Client: The target is the biotin-independent malonate decarboxylase subunit gamma: MSLPLRSLLDALFPRGHDVAVEDSVLTGTASTDDGEVTVIGTADKLEVGVDHALALAETVLASTAAHPHRPIVMLVDTAGQRLARRDELLGINGCFAHLAQTLDLARRRGARLVTLGYGESVSGGCG

My starting minibinder is: MKLNLKLLGIPIWITYYNKKGDEVTVTIKVKDDKTYIRVYKNGKMQKELEMEGDDPDKIIVIPVN

Here is the predicted structure of the unmutated complex.
């Protein structure tokens, strides 16, 4: 895990976090004042491919099955209000369809969904 | 749920749905040693707050409810 990413996780989850980074995909859990949350995300300016999106979706499905009311926090390595609104929309749409459906299912089952963008970068492409 | 956010000197963008189903976006931007916090609801800016904001130990709590 890179030092900037660890610093972000420490700031967001000062009570503790257990987030693994594999192939620039974040999965895990963290503790908050209101209980545990599931954490997913991307790092290292990842160009998200199908396998990355499937790993994220698998984590969401597992969280929904085991803990339907547990909040899900998604950390996206794209940032900047102006940049993220325009470039993220242009770059993300194709490979997130399945992931978007799993997130919608989680929300319908009772999970709070929070998306946090933390990097100023071009969002990843989908192959 | 409440997210504790320490100022990291980087732009942060947070989106969630509130209890009414509104899409809420909070943006945090640091420029010229000041922190600008903007709150949008369903794409419309509701509020902008400016803080003297280069203290890395400051915490911003976002109530995600």
């Amino acid at each position: 895990m890179s030092l900037p990413l660890r610093s972000l996780l420490d700031a967001l989850f000062p009570r503790g976090h257990d987030v693994a980074v594999e192939d620039s995909v974040l999965t895990g859990t963290a503790s908050t004042d209101d209980g545990e949350v599931t954490v997913i995300g991307t790092a290292d300016k990842l160009e998200v491919g199908v396998d990355h999106a499937l790993a994220l979706a698998e984590t969401v499905l597992a969280s929904t099955a085991a803990h339907p009311h547990r909040p899900i926090v998604m950390l996206v390595d794209t940032a900047g209000q102006r940049l993220a609104r325009r470039d993220e929309l242009l770059g993300i749409n194709g490979c997130f369809a399945h992931l978007a459906q799993t997130l919608d299912l989680a929300r319908r089952r009772g999970a709070r969904l929070v998306t946090l963008g933390y990097g100023e970068s071009v969002s990843g492409g989908c192959g | 749920m409440k997210l504790n956010l320490k100022l990291l000197g980087i732009p942060i963008w947070i989106t969630y749905y509130n209890k009414k189903g509104d899409e809420v976006t909070v943006t945090i931007k640091v420029k010229d040693d000041k922190t600008y916090i903007r709150v949008y609801k369903n794409g419309k800016m509701q509020k902008e707050l400016e803080m003297e904001g280069d203290d890395p130990d400051k915490i911003i709590v976002i109530p995600v409810n």

Consultant: Every structure and outcome here comes from prediction, not from measurement.

Client: What do the binder substitutions Leu3→Asp, Pro11→Asn and Lys19→Asn do?

Consultant: Leu3 grazes target Val114, Pro11 grazes target Gly117 and Tyr118, and Lys19 sits near the target's like-charged Arg112. Predicted binding is far weaker, with no reliable placement of the binder. Aspartate may suit the greasy surface around Val114 poorly, though no substitution is isolated.

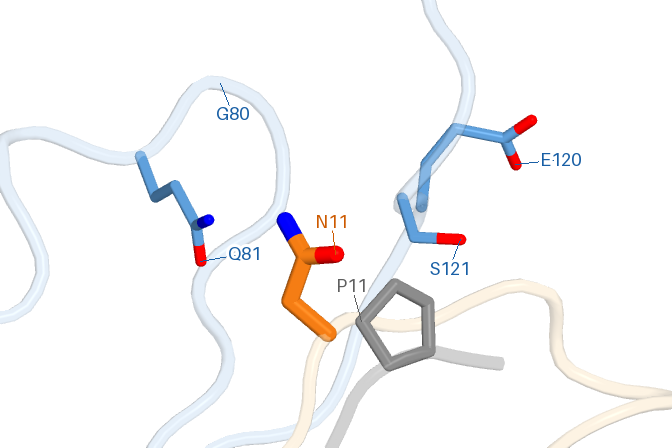
Pro11→Asn near target Gln81 and Glu120, with the old side chain gray, the new orange and target residues blue. Each close-up shows one of several predicted models, with close polar atoms joined by dashes; a bond that most other predictions lack is treated as absent in the text.

Client: And Leu8→Asp, Trp13→Glu and Lys19→Ser?

Consultant: Besides Lys19, this alters loop residue Leu8, resting against the target's helical Leu8 and Ala11, and Trp13, which contacts target Ala84 and pairs backbones with Gly117. The design scores far below the parent sequence and has no trustworthy pose. Burying acids at hydrophobic contacts is probably costly.

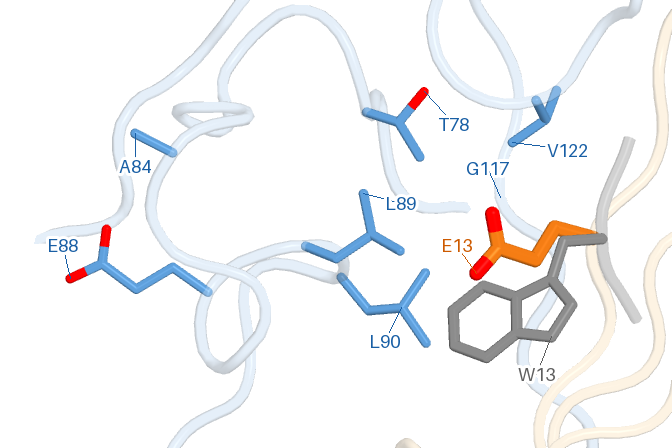
Trp13→Glu with target Ala84, Gly117 and Val122.

Client: What about Leu5→Asp with Tyr16→Thr?

Consultant: Leu5, in the first strand, leans on target Leu12; Tyr16, in the second, covers target Val114. The pair is expected to hurt greatly, and the model cannot dock it convincingly. Both substitutions remove nonpolar bulk that likely shields the target from water.

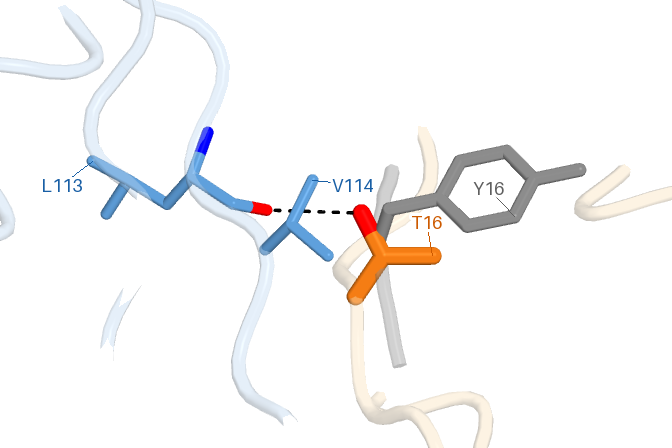
Tyr16→Thr beside target Leu113 and Val114.

Client: Leu8→Ile with Thr15→Ile?

Consultant: Leu8 meets the target helix, and Thr15 pairs backbones with target Thr115. This is a better predicted binder and becomes the parent sequence. Ile8 contacts target Ser7 and Leu8, and Ile15 keeps the pairing. Binder Met1 gains target Val37, while binder Leu3 settles against target Leu12 and Val114. Isoleucine favors strands and may steady the pairing, but either substitution could be responsible.

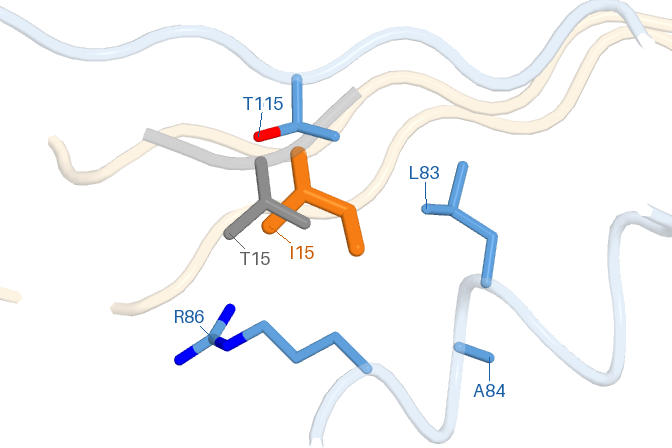
Thr15→Ile with target Leu83, Arg86 and Thr115.

Client: How does Val64→Thr fare?

Consultant: Val64, in the binder's tail, touches target Arg112 and Val114. Predicted binding is about unchanged, so the parent sequence stays. Thr64 keeps Val114 and forms a backbone hydrogen bond to Arg112, while binder Asn65 loses its bond to that arginine, perhaps an even trade.

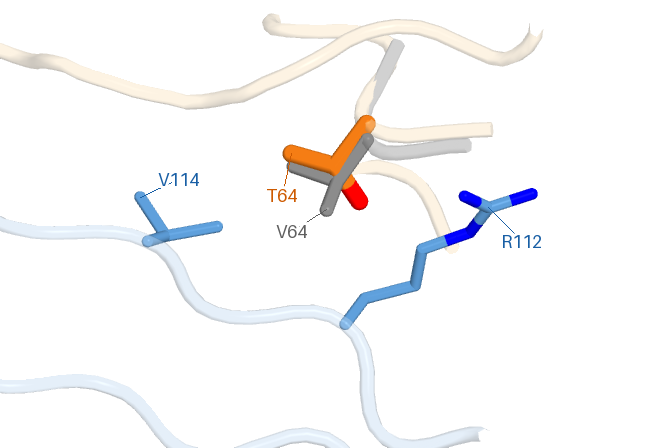
Val64→Thr beside target Arg112 and Val114.

Client: And Lys44→Glu?

Consultant: Lys44, in the fifth strand, has no lasting target contact. The design scores level with the parent sequence and is not kept. Glu44 also stays clear of the target, which may explain the tolerance, although binder Asn65 again loses its bond to target Arg112.

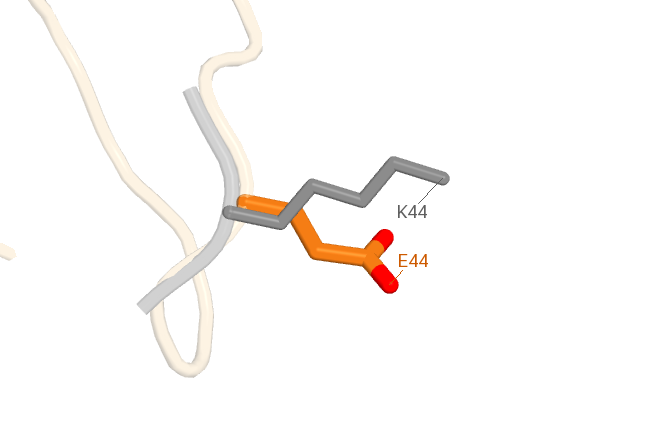
Lys44→Glu, with no target residue close enough to draw.

Client: What of Leu5→Lys, Pro11→Leu and Trp13→Glu?

Consultant: Leu5 contacts target Ala11 and Leu12, and Pro11 touches target Glu120. Trp13 lies against target Gly80 and Leu83 while pairing with Gly117. Predicted binding falls sharply, leaving the pose uncertain. Charges again replace hydrophobic side chains, a plausible cause, though losing proline's rigidity may contribute.

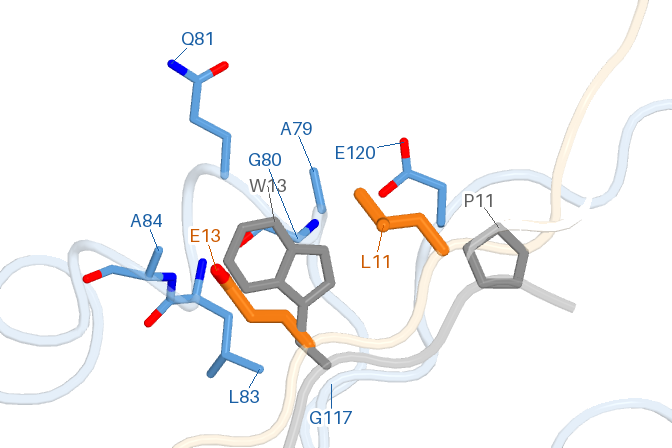
Trp13→Glu and Pro11→Leu, laid onto the parent sequence's pose, near target Leu83, Gly117 and Glu120.

Client: Suppose we combine Tyr17→Met, Val30→Pro and Val64→Thr?

Consultant: Tyr17 hydrogen-bonds to target Arg86, Val30 is off the interface, and Val64 touches target Arg112 and Val114. Together they are predicted to boost binding, and all carry forward. Met17 only brushes Arg112, Pro30 makes no contact, and Thr64 keeps Val114. Binder Lys6 gains a backbone bond with target Ala11, while Met1 loses target Val37 and Asn65 its Arg112 bond. Val64→Thr alone was neutral, hinting that the others matter, but the contacts give no clear reason.

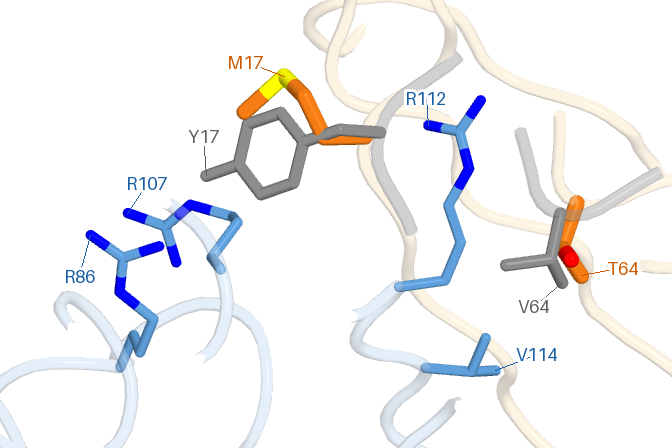
Val64→Thr and Tyr17→Met with target Arg86, Arg112 and Val114.

Client: Lys6→Arg with Lys19→Phe?

Consultant: Lys6 touches and backbone-bonds to target Ala11, and Lys19 remains near target Arg112. The result is a much poorer predicted binder with no dependable placement. That is hard to explain, since arginine keeps the charge and phenylalanine removes a possible repulsion.

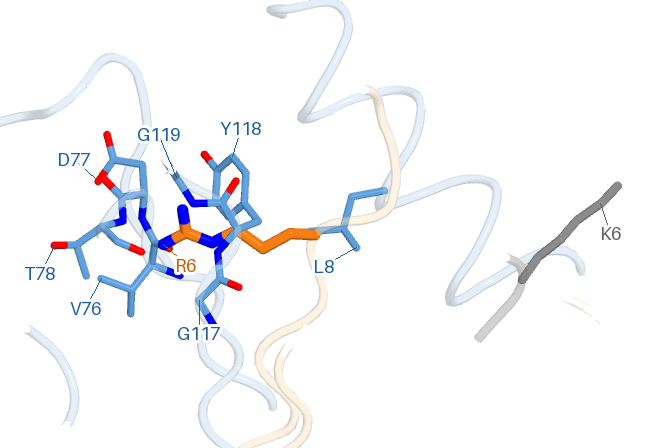
Lys6→Arg, laid onto the parent sequence's pose, with target Leu8, Asp77 and Tyr118.

Client: What happens with Pro63→Asp?

Consultant: Pro63, in the sixth strand, makes no steady target contact. The substitution is expected to help, giving a new parent sequence. Asp63 makes none either, and binder Thr64 loses target Val114, so contacts do not account for the gain. Replacing proline might relax the strand.

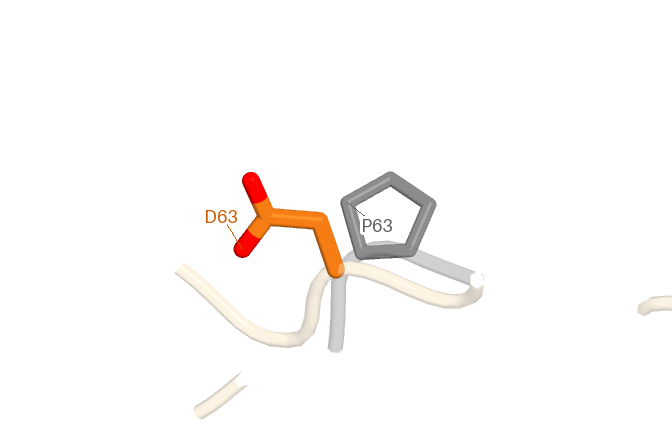
Pro63→Asp, with no target residue within drawing range.

Client: And Glu23→Ile?

Consultant: Glu23, in the third strand, has no persistent contact with the target. This design scores below the parent sequence. Ile23 gains no contact, so the cause is unclear; an exposed position may simply prefer a polar side chain.

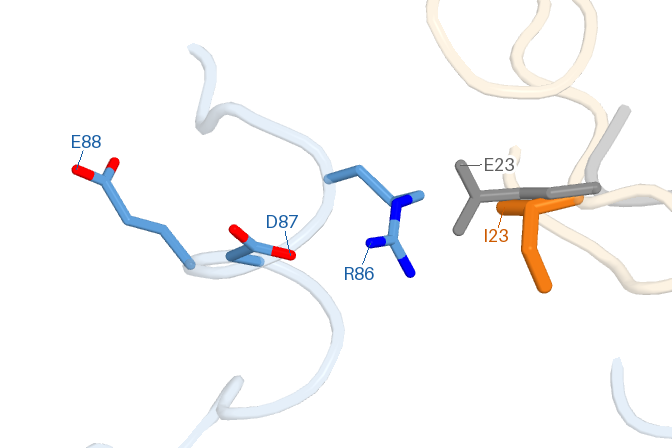
Glu23→Ile with target Arg86, Asp87 and Glu88.

Client: How about Trp13→Ile and Leu49→Thr?

Consultant: Trp13 now offers just its backbone pairing with target Gly117, and Leu49 lies off the interface. Predicted binding is stronger, so both are kept. Ile13 preserves the pairing and nestles against Gly117, Thr49 stays clear, and binder Leu3 trades target Val114 for Thr32. A compact, strand-favoring hydrophobe may fit better here, though Thr49 could share the credit.

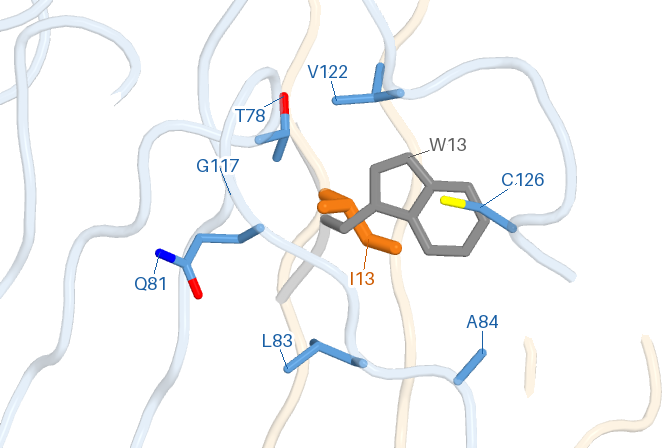
Trp13→Ile with target Leu83, Gly117 and Val122.

Client: Leu3→Tyr with Ile13→His?

Consultant: Leu3 contacts target Leu12 and Thr32, while Ile13 sits on target Gly117. The pair is predicted to diminish binding. Tyr3 additionally reaches target Phe13, Val73 and Val114, binder Met1 gains target Asp34 and Val37, and Lys6 regains its bond with target Ala11. His13 keeps the backbone pairing but loses the snug fit. That loss may outweigh the gains, or tyrosine may crowd its site.

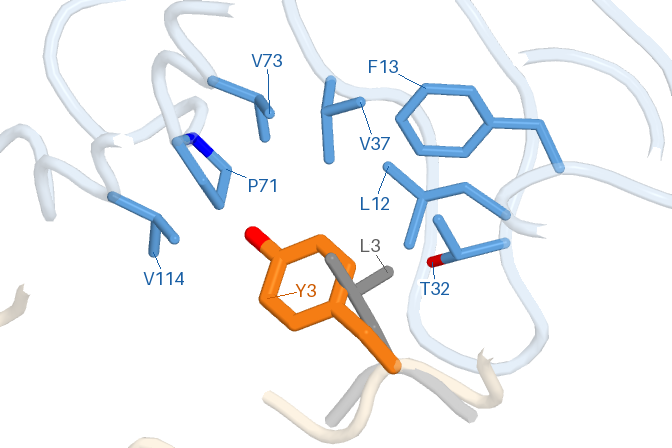
Leu3→Tyr among target Leu12, Phe13, Val73 and Val114.

Client: What about Ile10→Tyr and Ile12→Asn?

Consultant: Ile10 skims target Pro4 and Tyr118; Ile12 skims target Leu8, Leu116 and Gly117. The design scores far lower and finds no credible pose. Asparagine may suit these hydrophobic neighbors poorly and weaken the pairing strand, although tyrosine's bulk could also interfere.

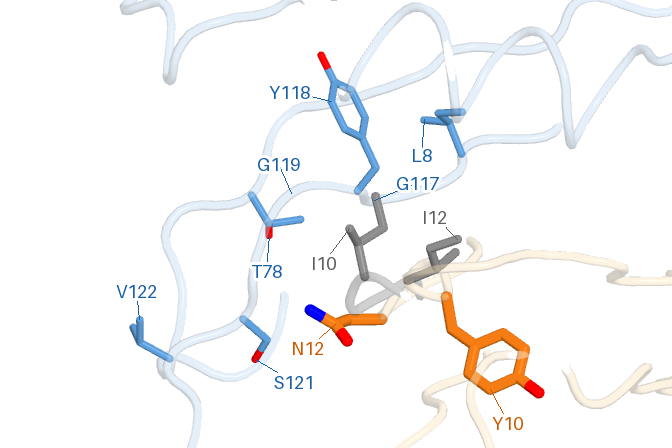
Ile12→Asn and Ile10→Tyr near target Leu8, Gly117 and Tyr118.

Client: And Pro11→Lys, Ile12→Val and Ile28→Glu?

Consultant: Pro11 backbone-bonds to target Gly119 and lies against it, Glu120 and Val122. Ile12 lightly touches target Leu8, Leu116 and Gly117, while Ile28 is off the interface. Predicted binding is far weaker, with the placement unresolved. Losing proline may loosen the loop, or Glu28 may disturb the binder's fold.

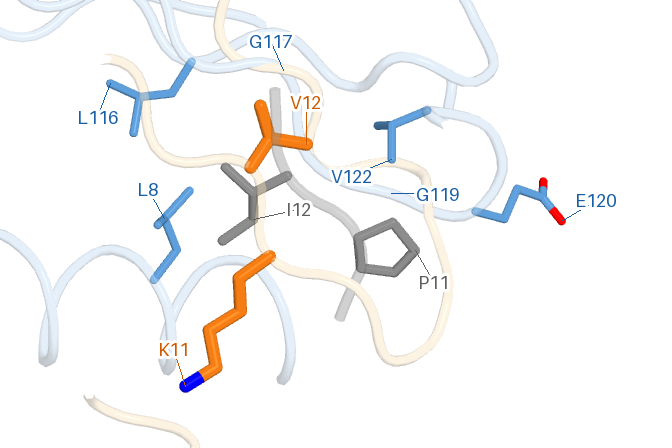
Pro11→Lys and Ile12→Val, laid onto the parent sequence's pose, with target Leu116, Gly119 and Val122.

Client: Met1→Tyr with Ile12→Tyr?

Consultant: Met1 rests on target Pro71, and Ile12 has those same glancing contacts. This is a poorer predicted binder. Tyr1 spreads over target Thr32, Val37, Pro71, Val73, Arg112 and Val114, and Tyr12 meets target Leu8, Leu116 and Tyr118, but binder Leu3 loses Thr32. The larger rings may displace neighbors despite touching more surface.

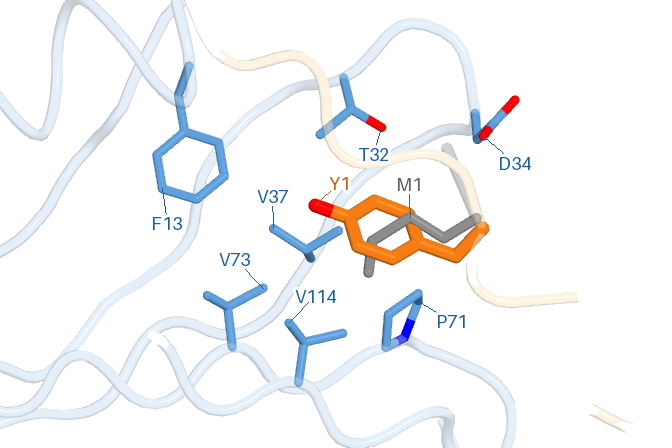
Met1→Tyr among target Val37, Pro71, Val73 and Val114.

Client: What of Met1→Ile, Ile14→Met and Tyr16→Phe?

Consultant: These residues contact target Pro71, Leu116 and Val114, respectively. The combination is expected to hurt greatly. Those contacts survive, with Ile1 adding target Asp34 and Met14 adding Val114. Binder Leu3 shifts from target Thr32 to Val114, and Lys19 approaches target Arg112. That repulsion or methionine's flexibility may contribute, but the contacts hardly explain so large a drop.

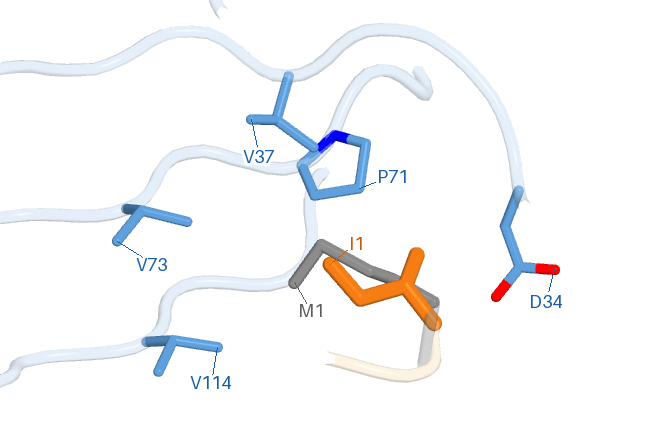
Met1→Ile near target Asp34, Val37 and Pro71.

Client: Which design is best overall?

Consultant: The one made by Trp13→Ile and Leu49→Thr, which also inherits Leu8→Ile, Thr15→Ile, Tyr17→Met, Val30→Pro, Pro63→Asp and Val64→Thr. It scores far above the start, with a confidently predicted interface.

Its sequence is: MKLNLKLIGIPIIIIYMNKKGDEVTVTIKPKDDKTYIRVYKNGKMQKETEMEGDDPDKIIVIDTN

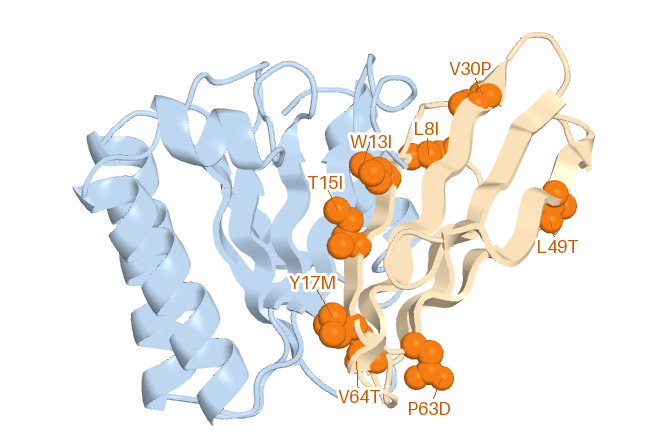
The final complex, target pale blue and binder pale orange, with side chains differing from the start as orange spheres.

Client: So what does this target want from a binder?

Consultant: The predictions favor a strand that pairs with the target's own: binder Pro11, Ile13 and Ile15 backbone-bond to target Gly119, Gly117 and Thr115. They favor proline at 11 and branched hydrophobes from 12 through 15, with Ile14 covering target Leu116, and Tyr16 and Ile62 covering target Val114. Aliphatic side chains at binder positions 3, 5 and 8 suit the target helix from Ser7 to Leu12. At the edges, binder Met1 meets target Pro71, while Lys2 and Thr64 use their backbones to bond to target Asp34 and Arg112.

The predictions disfavor designs with charges at binder positions 3, 5, 8 or 13, or extra aromatic bulk at 1, 3 or 12, though those substitutions always came with others. More contact alone does not ensure stronger predicted binding, and positions off the interface, such as 23 and 63, can matter too.